Side-chain swaps in a minibinder against SsrA-binding protein

A leucine stood out from one helix of the target, SsrA-binding protein, and in the starting model a tryptophan, a methionine and a phenylalanine of a 71-residue helical minibinder gathered around it. All structures, and every verdict on whether a swap helped, hurt or left binding alone, came from computation rather than measurement.

Target sequence: MRIVFRYLAMQDIVDFAIETLRQRSPVGSVDDPHPGLYRDSHTVFLNGHVVSDVSAFRRGDQINISNPVPYARKIEIGRMKMKVEPKVYQETALLVAARFGNRAAVKFTFMPVRFGDVAAYAAFSQQIKAGRRHMSDKARQDWLVRQPALEIRAR

Starting binder: KKKEQIKRLEENWKEFQRQFMEEFKEELQEMIDDGVSGEEIKEAMKDFEEDFKEMEKFFIKVLKELKEEEQ

The predicted pose of the binder on its target:
Amino acid sequence: MRIVFRYLAMQDIVDFAIETLRQRSPVGSVDDPHPGLYRDSHTVFLNGHVVSDVSAFRRGDQINISNPVPYARKIEIGRMKMKVEPKVYQETALLVAARFGNRAAVKFTFMPVRFGDVAAYAAFSQQIKAGRRHMSDKARQDWLVRQPALEIRAR
Amino acid sequence: KKKEQIKRLEENWKEFQRQFMEEFKEELQEMIDDGVSGEEIKEAMKDFEEDFKEMEKFFIKVLKELKEEEQ
Repeated sequence: MRIVFRYLAMQDIVDFAIETLRQRSPVGSVDDPHPGLYRDSHTVFLNGHVVSDVSAFRRGDQINISNPVPYARKIEIGRMKMKVEPKVYQETALLVAARFGNRAAVKFTFMPVRFGDVAAYAAFSQQIKAGRRHMSDKARQDWLVRQPALEIRAR
Repeated sequence: KKKEQIKRLEENWKEFQRQFMEEFKEELQEMIDDGVSGEEIKEAMKDFEEDFKEMEKFFIKVLKELKEEEQ
């Protein structure tokens, strides 16, 4: 008797989410040294691990999509100096739910992203949360790596 | 089926609302623990209400578009 893995096809949902995130992402001006970096940096996780696709997805697994660019949180909450569209992940969560809600539970959240430019930035930044007079180094670093994210599970 | 999609979108919105409120409660408690002034707390509550209303407007727009596809 052979054991057969029961993979669940979720790639079309992830593809739609990534495309929607890209389409809603600000690109920056012609003067930006890295135009499109945020748009091109949305990263897929399967059970907390960065993956290139979700072909190995099984029922009970968790997919996240987040972004390691340090300013991704500022974009999401509308705190950029330049006028850019906020709520990229928040609105995408609703759009994905509208199209795929029969097959997937989709929500907006924040998650730590401990690699890429945001991790490097968190290691040395002295920035503290607005409204705070003090944060311990650990609390500050943990806060600085919290990035906007989608969470996708099979129904 | 479009009726089931609408139901699932509404369920997703309820979960979003719950999570949004939970996130704000945690933020509020952190502000209190750090001794943030009452005036700054009032401003944060106002910002939270504005953010929620904007997301609600977006949800209504998405829901309306989904219903119109049925027609």

That leucine was the target's Leu94. The binder's first helix ran past it and along the strand carrying the target's Phe108 and Phe110, toward a basic loop, while the second helix lay over the target's Lys87 and Leu95. Each mutant was made from, and compared with, the working design, meaning the best so far and initially the starting binder.

The first mutant, E11D with E27F, was less likely to bind, by the model. The binder's Glu11 had only grazed the target's Arg155, whereas Glu27 had formed a salt bridge with the target's Lys129, which phenylalanine cannot do. The mutant could not be placed reliably on the target, so the lost bridge was only a possible cause.

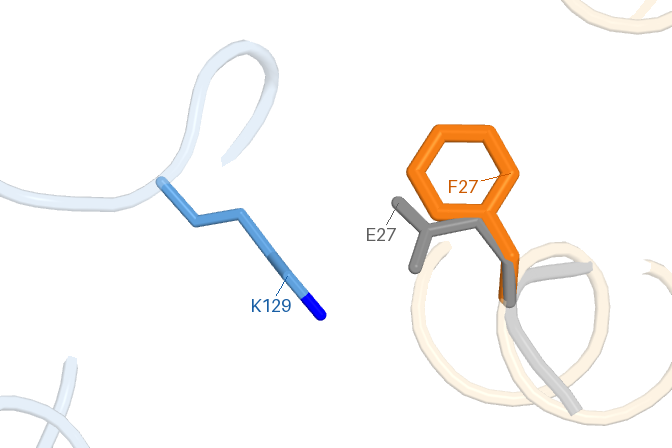
E27F near the target's Lys129, laid onto the earlier pose, with the old side chain gray, the new one orange and target residues blue. Each close-up shows one of several predicted models, with close polar atoms joined by dashes; the text follows the consensus of the predictions, so the two can differ.

E4R with F58L gave a predicted loss. Glu4 had been marginal, just reaching the target's Asn102, but the binder's Phe58 had rested on Glu91, Leu94 and Leu95 of the target helix. Leucine is hydrophobic too, but may have covered too little of that patch; no dependable complex emerged to check this.

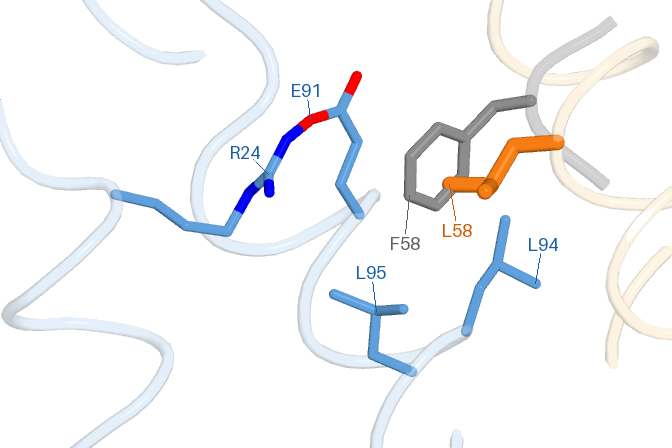
F58L beside the target's Arg24, Glu91, Leu94 and Leu95.

R8T, N12W and F16L together were predicted to weaken binding. Along the binder's first helix, Arg8 had touched the target's Gly101 and Arg155, Asn12 its Ala97, and Phe16 its Phe108. A bulky tryptophan might have crowded the interface, but the new arrangement was uncertain and no swap could be singled out.

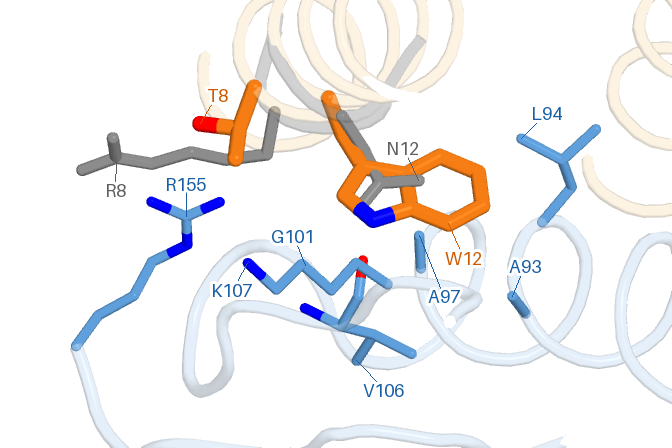
N12W and R8T laid onto the earlier pose, near the target's Ala97, Gly101, Val106 and Arg155.

Combining E11I and E30V made binding less likely, by the model, and left the binder's position unresolved. Its Glu30 had paired with both Lys129 and Arg132 in the target's basic loop. Valine gave up that charge, perhaps with too little reach to offer anything in return, while Ile11 removed an acid near the target's Arg155.

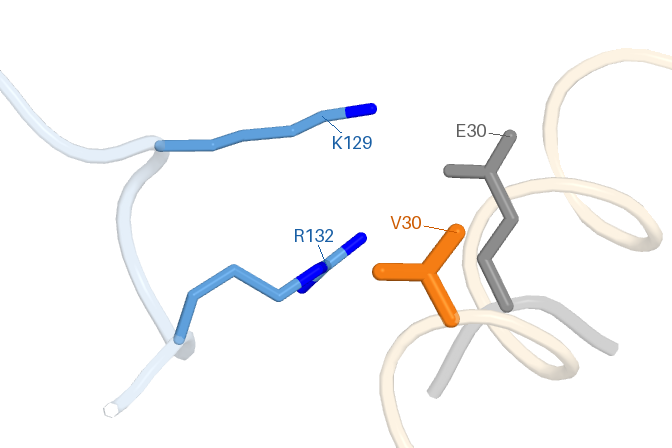
E30V with the target's Lys129 and Arg132.

E23I, M55Q and V62W led to a predicted loss. The binder's Glu23 had lain against the target's Phe110, and Met55 among the target's Lys87, Gln90, Glu91 and Leu94, with the binder's Val62 at the fringe of that patch. Polar glutamine may have replaced methionine poorly, or tryptophan may have been too large; the mutant's own contacts could not be read.

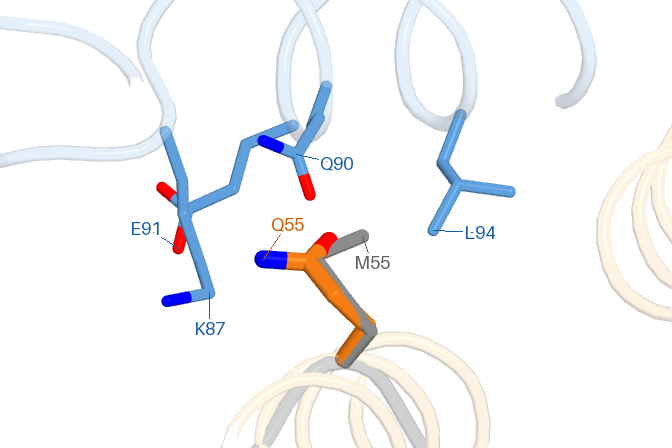
M55Q laid onto the earlier pose, among the target's Lys87, Gln90, Glu91 and Leu94.

The mutant carrying E4P, D34N and F59G was predicted to weaken binding and had no convincing placement. Asparagine removed the charge with which the binder's Asp34 had bridged to the target's Arg132. Glu4 and Phe59 had hardly met the target, but proline and glycine both tend to destabilize helices, so the binder's fold may also have suffered.

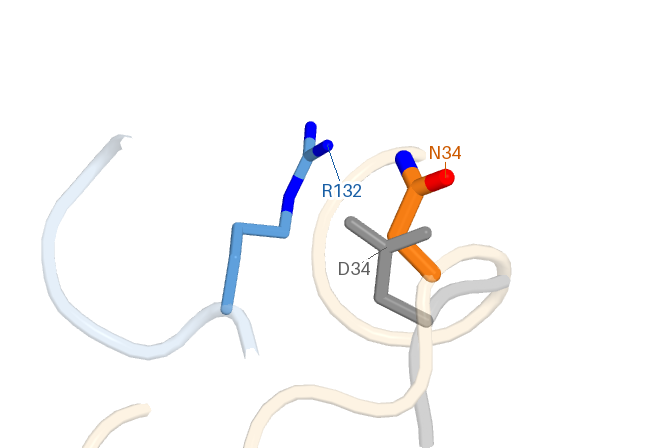
D34N laid onto the earlier pose, beside the target's Arg132.

With E40D and E54L, the binder was less likely to bind, by the model. On its second helix, Glu40 had merely brushed the target's Gly131, while Glu54 had made a salt bridge with the target's Lys87. Losing that pair seemed the likelier cause, though the modelled complex was too uncertain to confirm it.

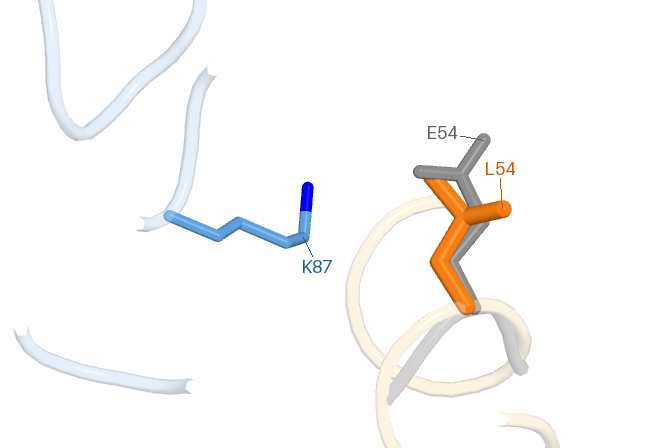
E54L laid onto the earlier pose, next to the target's Lys87.

Two tyrosines, Q5Y and Q19Y, brought a predicted loss. The binder's Gln5 had hydrogen-bonded to the backbone of the target's Arg99, and Gln19 had skimmed the target strand from Lys107 to Thr109. Rigid rings may have fitted badly where flexible amides had sat, although no trustworthy structure showed this.

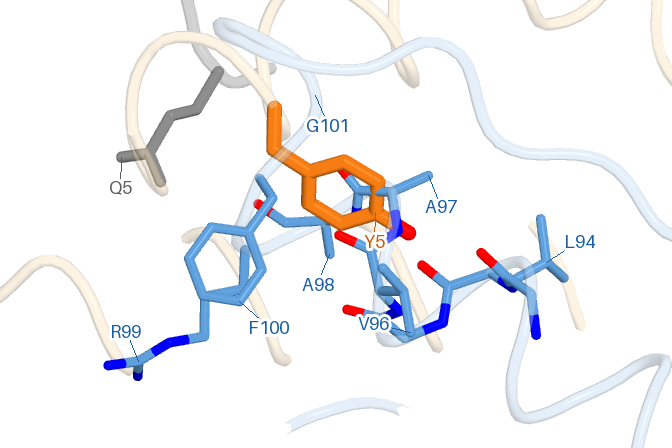
Q5Y laid onto the earlier pose, along the target's Ala93 to Gly101.

R8H and D34T were predicted to weaken binding. Histidine should have eased the repulsion between the binder's Arg8 and the target's Arg155, but Arg8 had also made close contact there and with the target's Gly101. Threonine, meanwhile, could not keep the salt bridge to the target's Arg132. Where this mutant sat remained unclear.

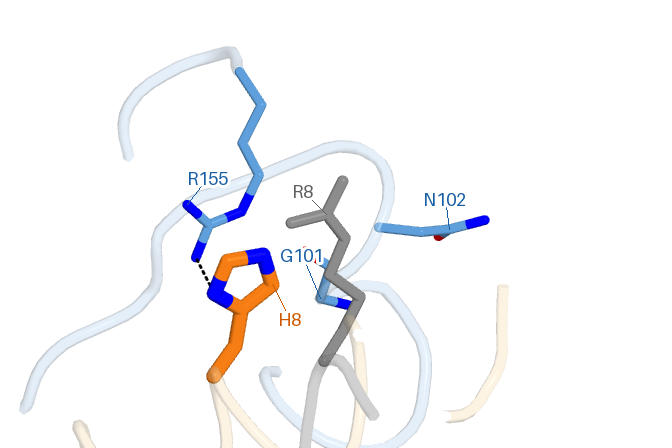
R8H near the target's Gly101, Asn102 and Arg155.

D34R, E40D and M55K left the binder less likely to bind, by the model. Judged from the earlier structure, since the new one was unreliable, Arg34 would have faced the target's Arg132 in place of a salt bridge, and Lys55 would have brought a positive charge beside the target's Lys87 and Leu94. Either seemed more disruptive than shortening the binder's peripheral Glu40.

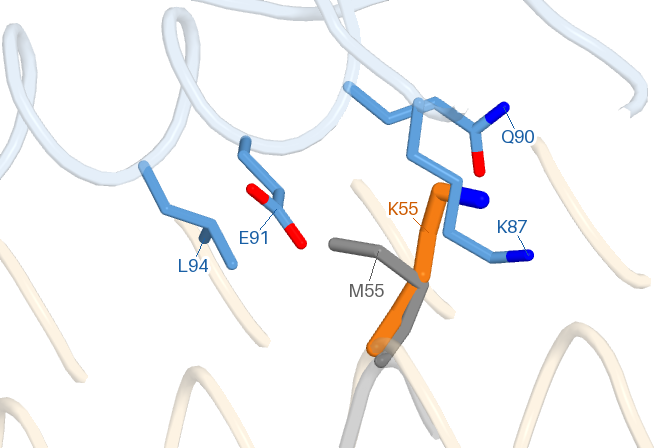
M55K laid onto the earlier pose, among the target's Lys87, Gln90, Glu91 and Leu94.

E30N, V36A and F59A amounted to a predicted loss, with no clear placement. Neutral asparagine could not keep Glu30's salt bridges to the target's Lys129 and Arg132. The binder's Val36, in its connecting loop, and Phe59 had scarcely reached the target, though trimming them may have loosened the binder itself.

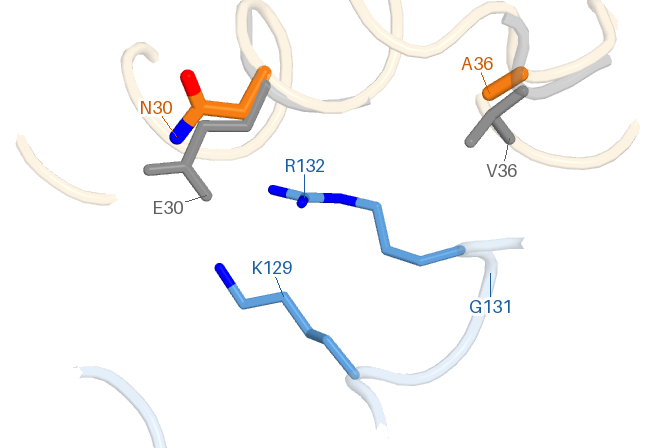
E30N and V36A laid onto the earlier pose, near the target's Lys129, Gly131 and Arg132.

For R8D with E23S, the result was a predicted loss, without a settled binding mode. An acid facing the target's Arg155 looked complementary, yet both swaps shortened side chains that had leaned on the target, at its Gly101 and Arg155 and at its Phe110. Reach may have mattered more than charge.

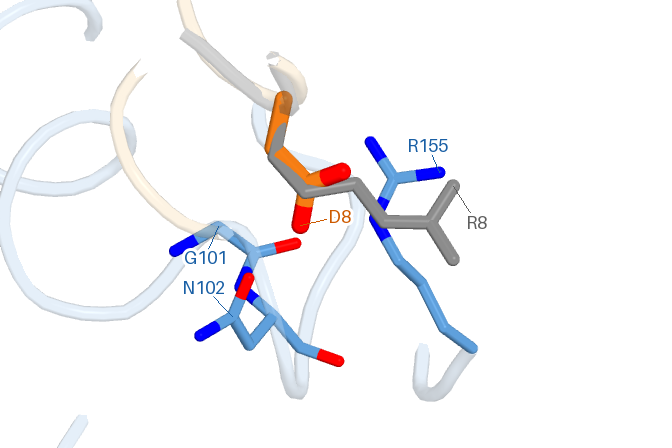
R8D laid onto the earlier pose, near the target's Gly101, Asn102 and Arg155.

E30T, D34E and F58L were predicted to weaken binding, and the complex was poorly defined. The binder's position 34 stayed acidic, but threonine gave up the charge facing the target's Lys129 and Arg132, and leucine removed the ring from the target's Leu94 and Leu95. F58L had now featured in two predicted losses, though never alone.

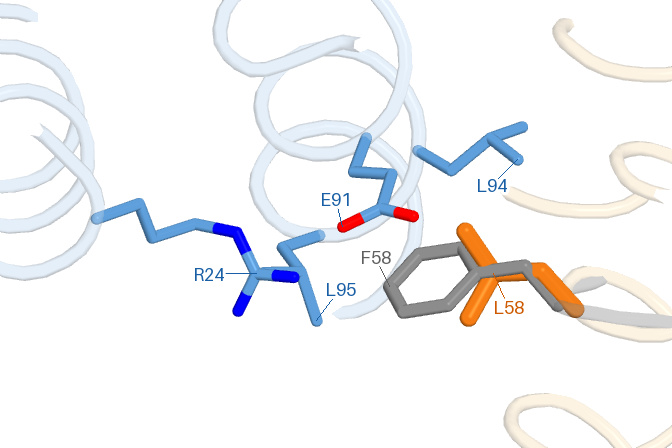
F58L laid onto the earlier pose, beside the target's Arg24, Glu91, Leu94 and Leu95.

F16L, E30F and D51H produced a large predicted gain, and this mutant became the working design. Where Glu30 had paired with the basic loop, Phe30 nestled against the target's Met135, Arg140, Trp143 and Leu144, a largely hydrophobic patch that the smaller valine, asparagine and threonine may have been unable to fill. The binder's Leu16 kept the contact with the target's Phe108 and added its Gln90 and Leu94. His51 gave up Asp51's salt bridge to the target's Lys87, but still lay against that lysine and hydrogen-bonded to the target's Gln90.

Elsewhere, the binder's Leu9 reached the target's Leu94, Gln19 settled against the target's Thr109, and Glu23 gained a salt bridge to the target's Arg73. The new aromatic contact was an appealing explanation, but none of the three swaps was isolated, and F16L had earlier been part of a predicted loss.

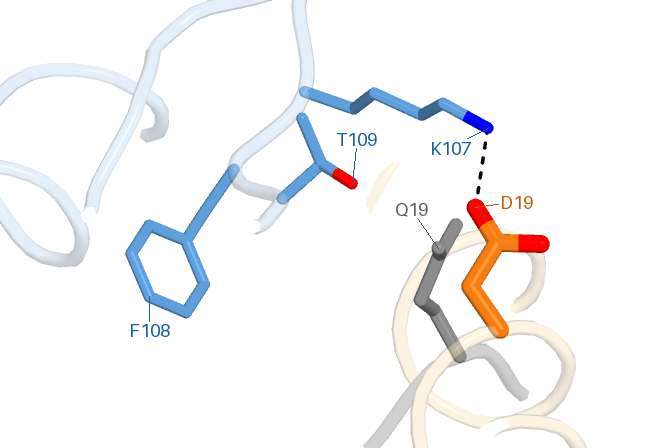
Q19D, from the mutant described next, beside the target's Lys107, Phe108 and Thr109.

Just before that mutant, Q19D with F59I had been made from the starting binder and was less likely to bind, by the model. Gln19 had only skimmed the target's Lys107 to Thr109, and Phe59 the target's Leu94. These faint contacts did not explain the result, and the mutant could not be placed reliably.

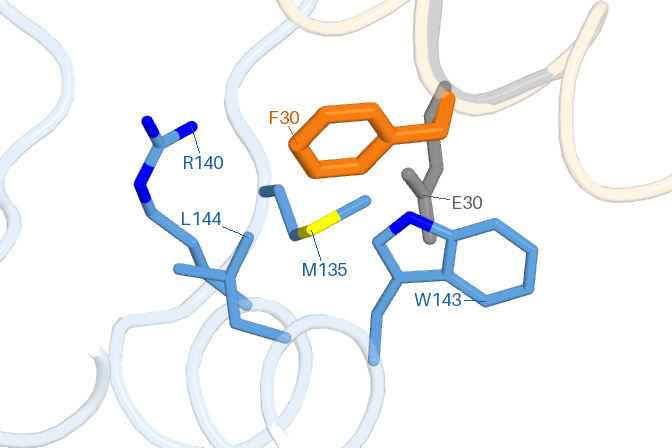
E30F with the old binder laid onto the new pose, among the target's Met135, Arg140, Trp143 and Leu144.

Adding L16Y, Q19L and I32F to the new working design left predicted binding about unchanged, and they were not kept. Tyr16 hydrogen-bonded to the target's Gln90 and stayed on its Phe108, but lost leucine's contact with its Leu94. Leu19 kept the target's Phe108 and let go of its Thr109, while Phe32, at a position previously without steady contact, met the target's Arg132. With further small shifts elsewhere, gains and losses may have cancelled.

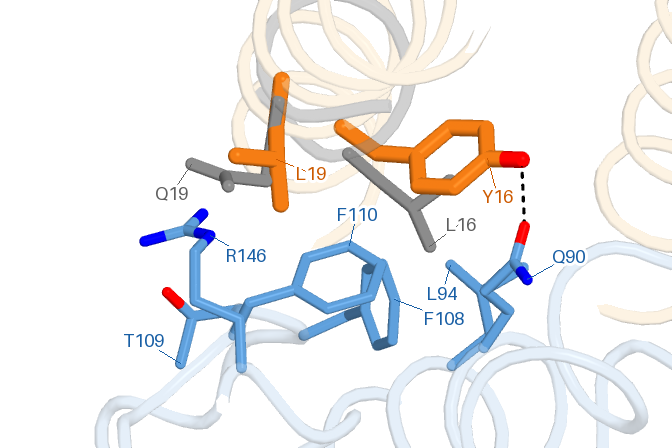
L16Y and Q19L near the target's Gln90, Leu94, Phe108 and Thr109.

E40Y, E54K and F58V made the binder far less likely to bind, by the model, and its placement became doubtful. Lysine reversed the charge with which Glu54 had paired with the target's Lys87. Valine was probably too small to replace Phe58 across the target's Arg24, Glu91, Leu94 and Leu95. Glu40 had only grazed the target's Arg79, so the other two swaps were the likelier causes.

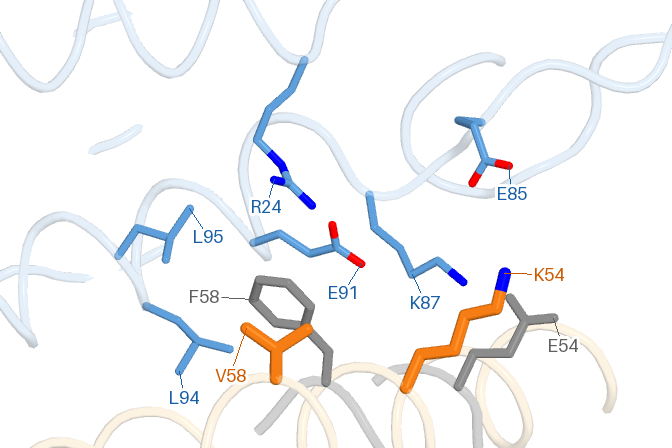
F58V and E54K beside the target's Arg24, Lys87, Glu91, Leu94 and Leu95.

N12S with Q19T was predicted to strengthen binding, and both swaps entered the working design. Ser12 kept asparagine's hydrogen bond to the backbone of the target's Val106, while dropping the contact with its Ala97. Thr19 lay against the target's Phe108 and Thr109, as glutamine had, and added a hydrogen bond to the Phe108 backbone. Short hydroxyl side chains may suit a helix lying close to a strand's exposed backbone, though neither was tested alone. The binder's Glu11 also gained a salt bridge to the target's Arg155, and Phe59 lost contact with the target's Leu94.

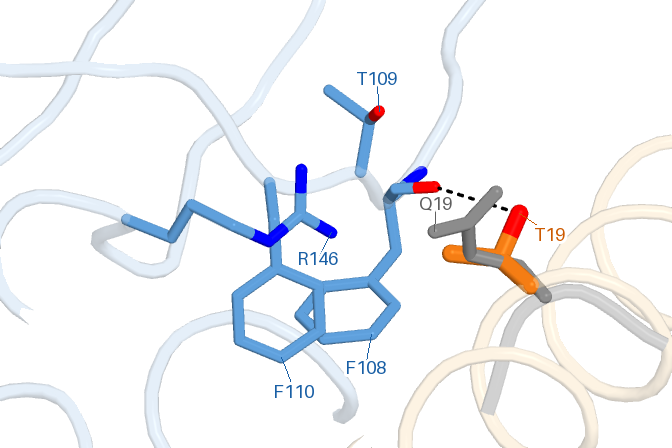
Q19T beside the target's Phe108, Thr109, Phe110 and Arg146.

That mutant was the best overall. It carried N12S, F16L, Q19T, E30F and D51H, had a confidently predicted interface, and was far more likely to bind than the starting binder, by the model.

Final binder: KKKEQIKRLEESWKELQRTFMEEFKEELQFMIDDGVSGEEIKEAMKDFEEHFKEMEKFFIKVLKELKEEEQ

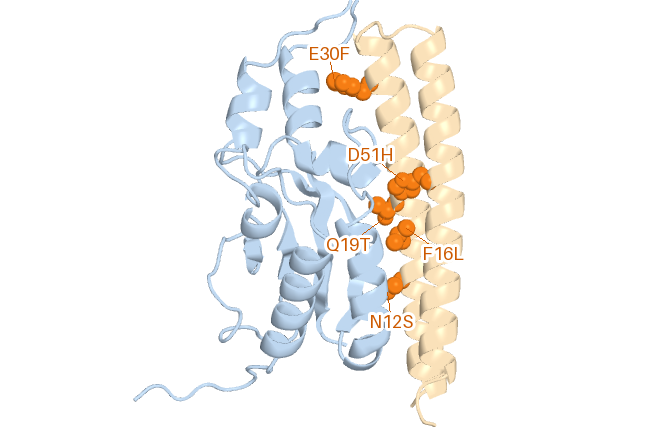
The whole final complex, with the target pale blue, the binder pale orange and the side chains that differ from the start as orange spheres.

The predictions favored hydrophobic cover for the target's Leu94 and its neighbours, supplied by the binder's Leu9, Trp13, Leu16, Met55 and Phe58, and an aromatic ring at binder position 30 against the target's Met135, Arg140 and Trp143. They also favored small hydrogen-bonding side chains at positions 12 and 19 along the target strand, and histidine at 51 beside the target's Gln90. Around these, acids at binder positions 11, 23, 27, 34, 47 and 54 paired with the target's arginines and Lys87. Because swaps always came in groups, the cautions were tentative, but the predictions went against shrinking the binder's Phe58 or Arg8, making Met55 polar or charged, placing large rings at 12 or 19, and removing or reversing the charge at 34 or 54.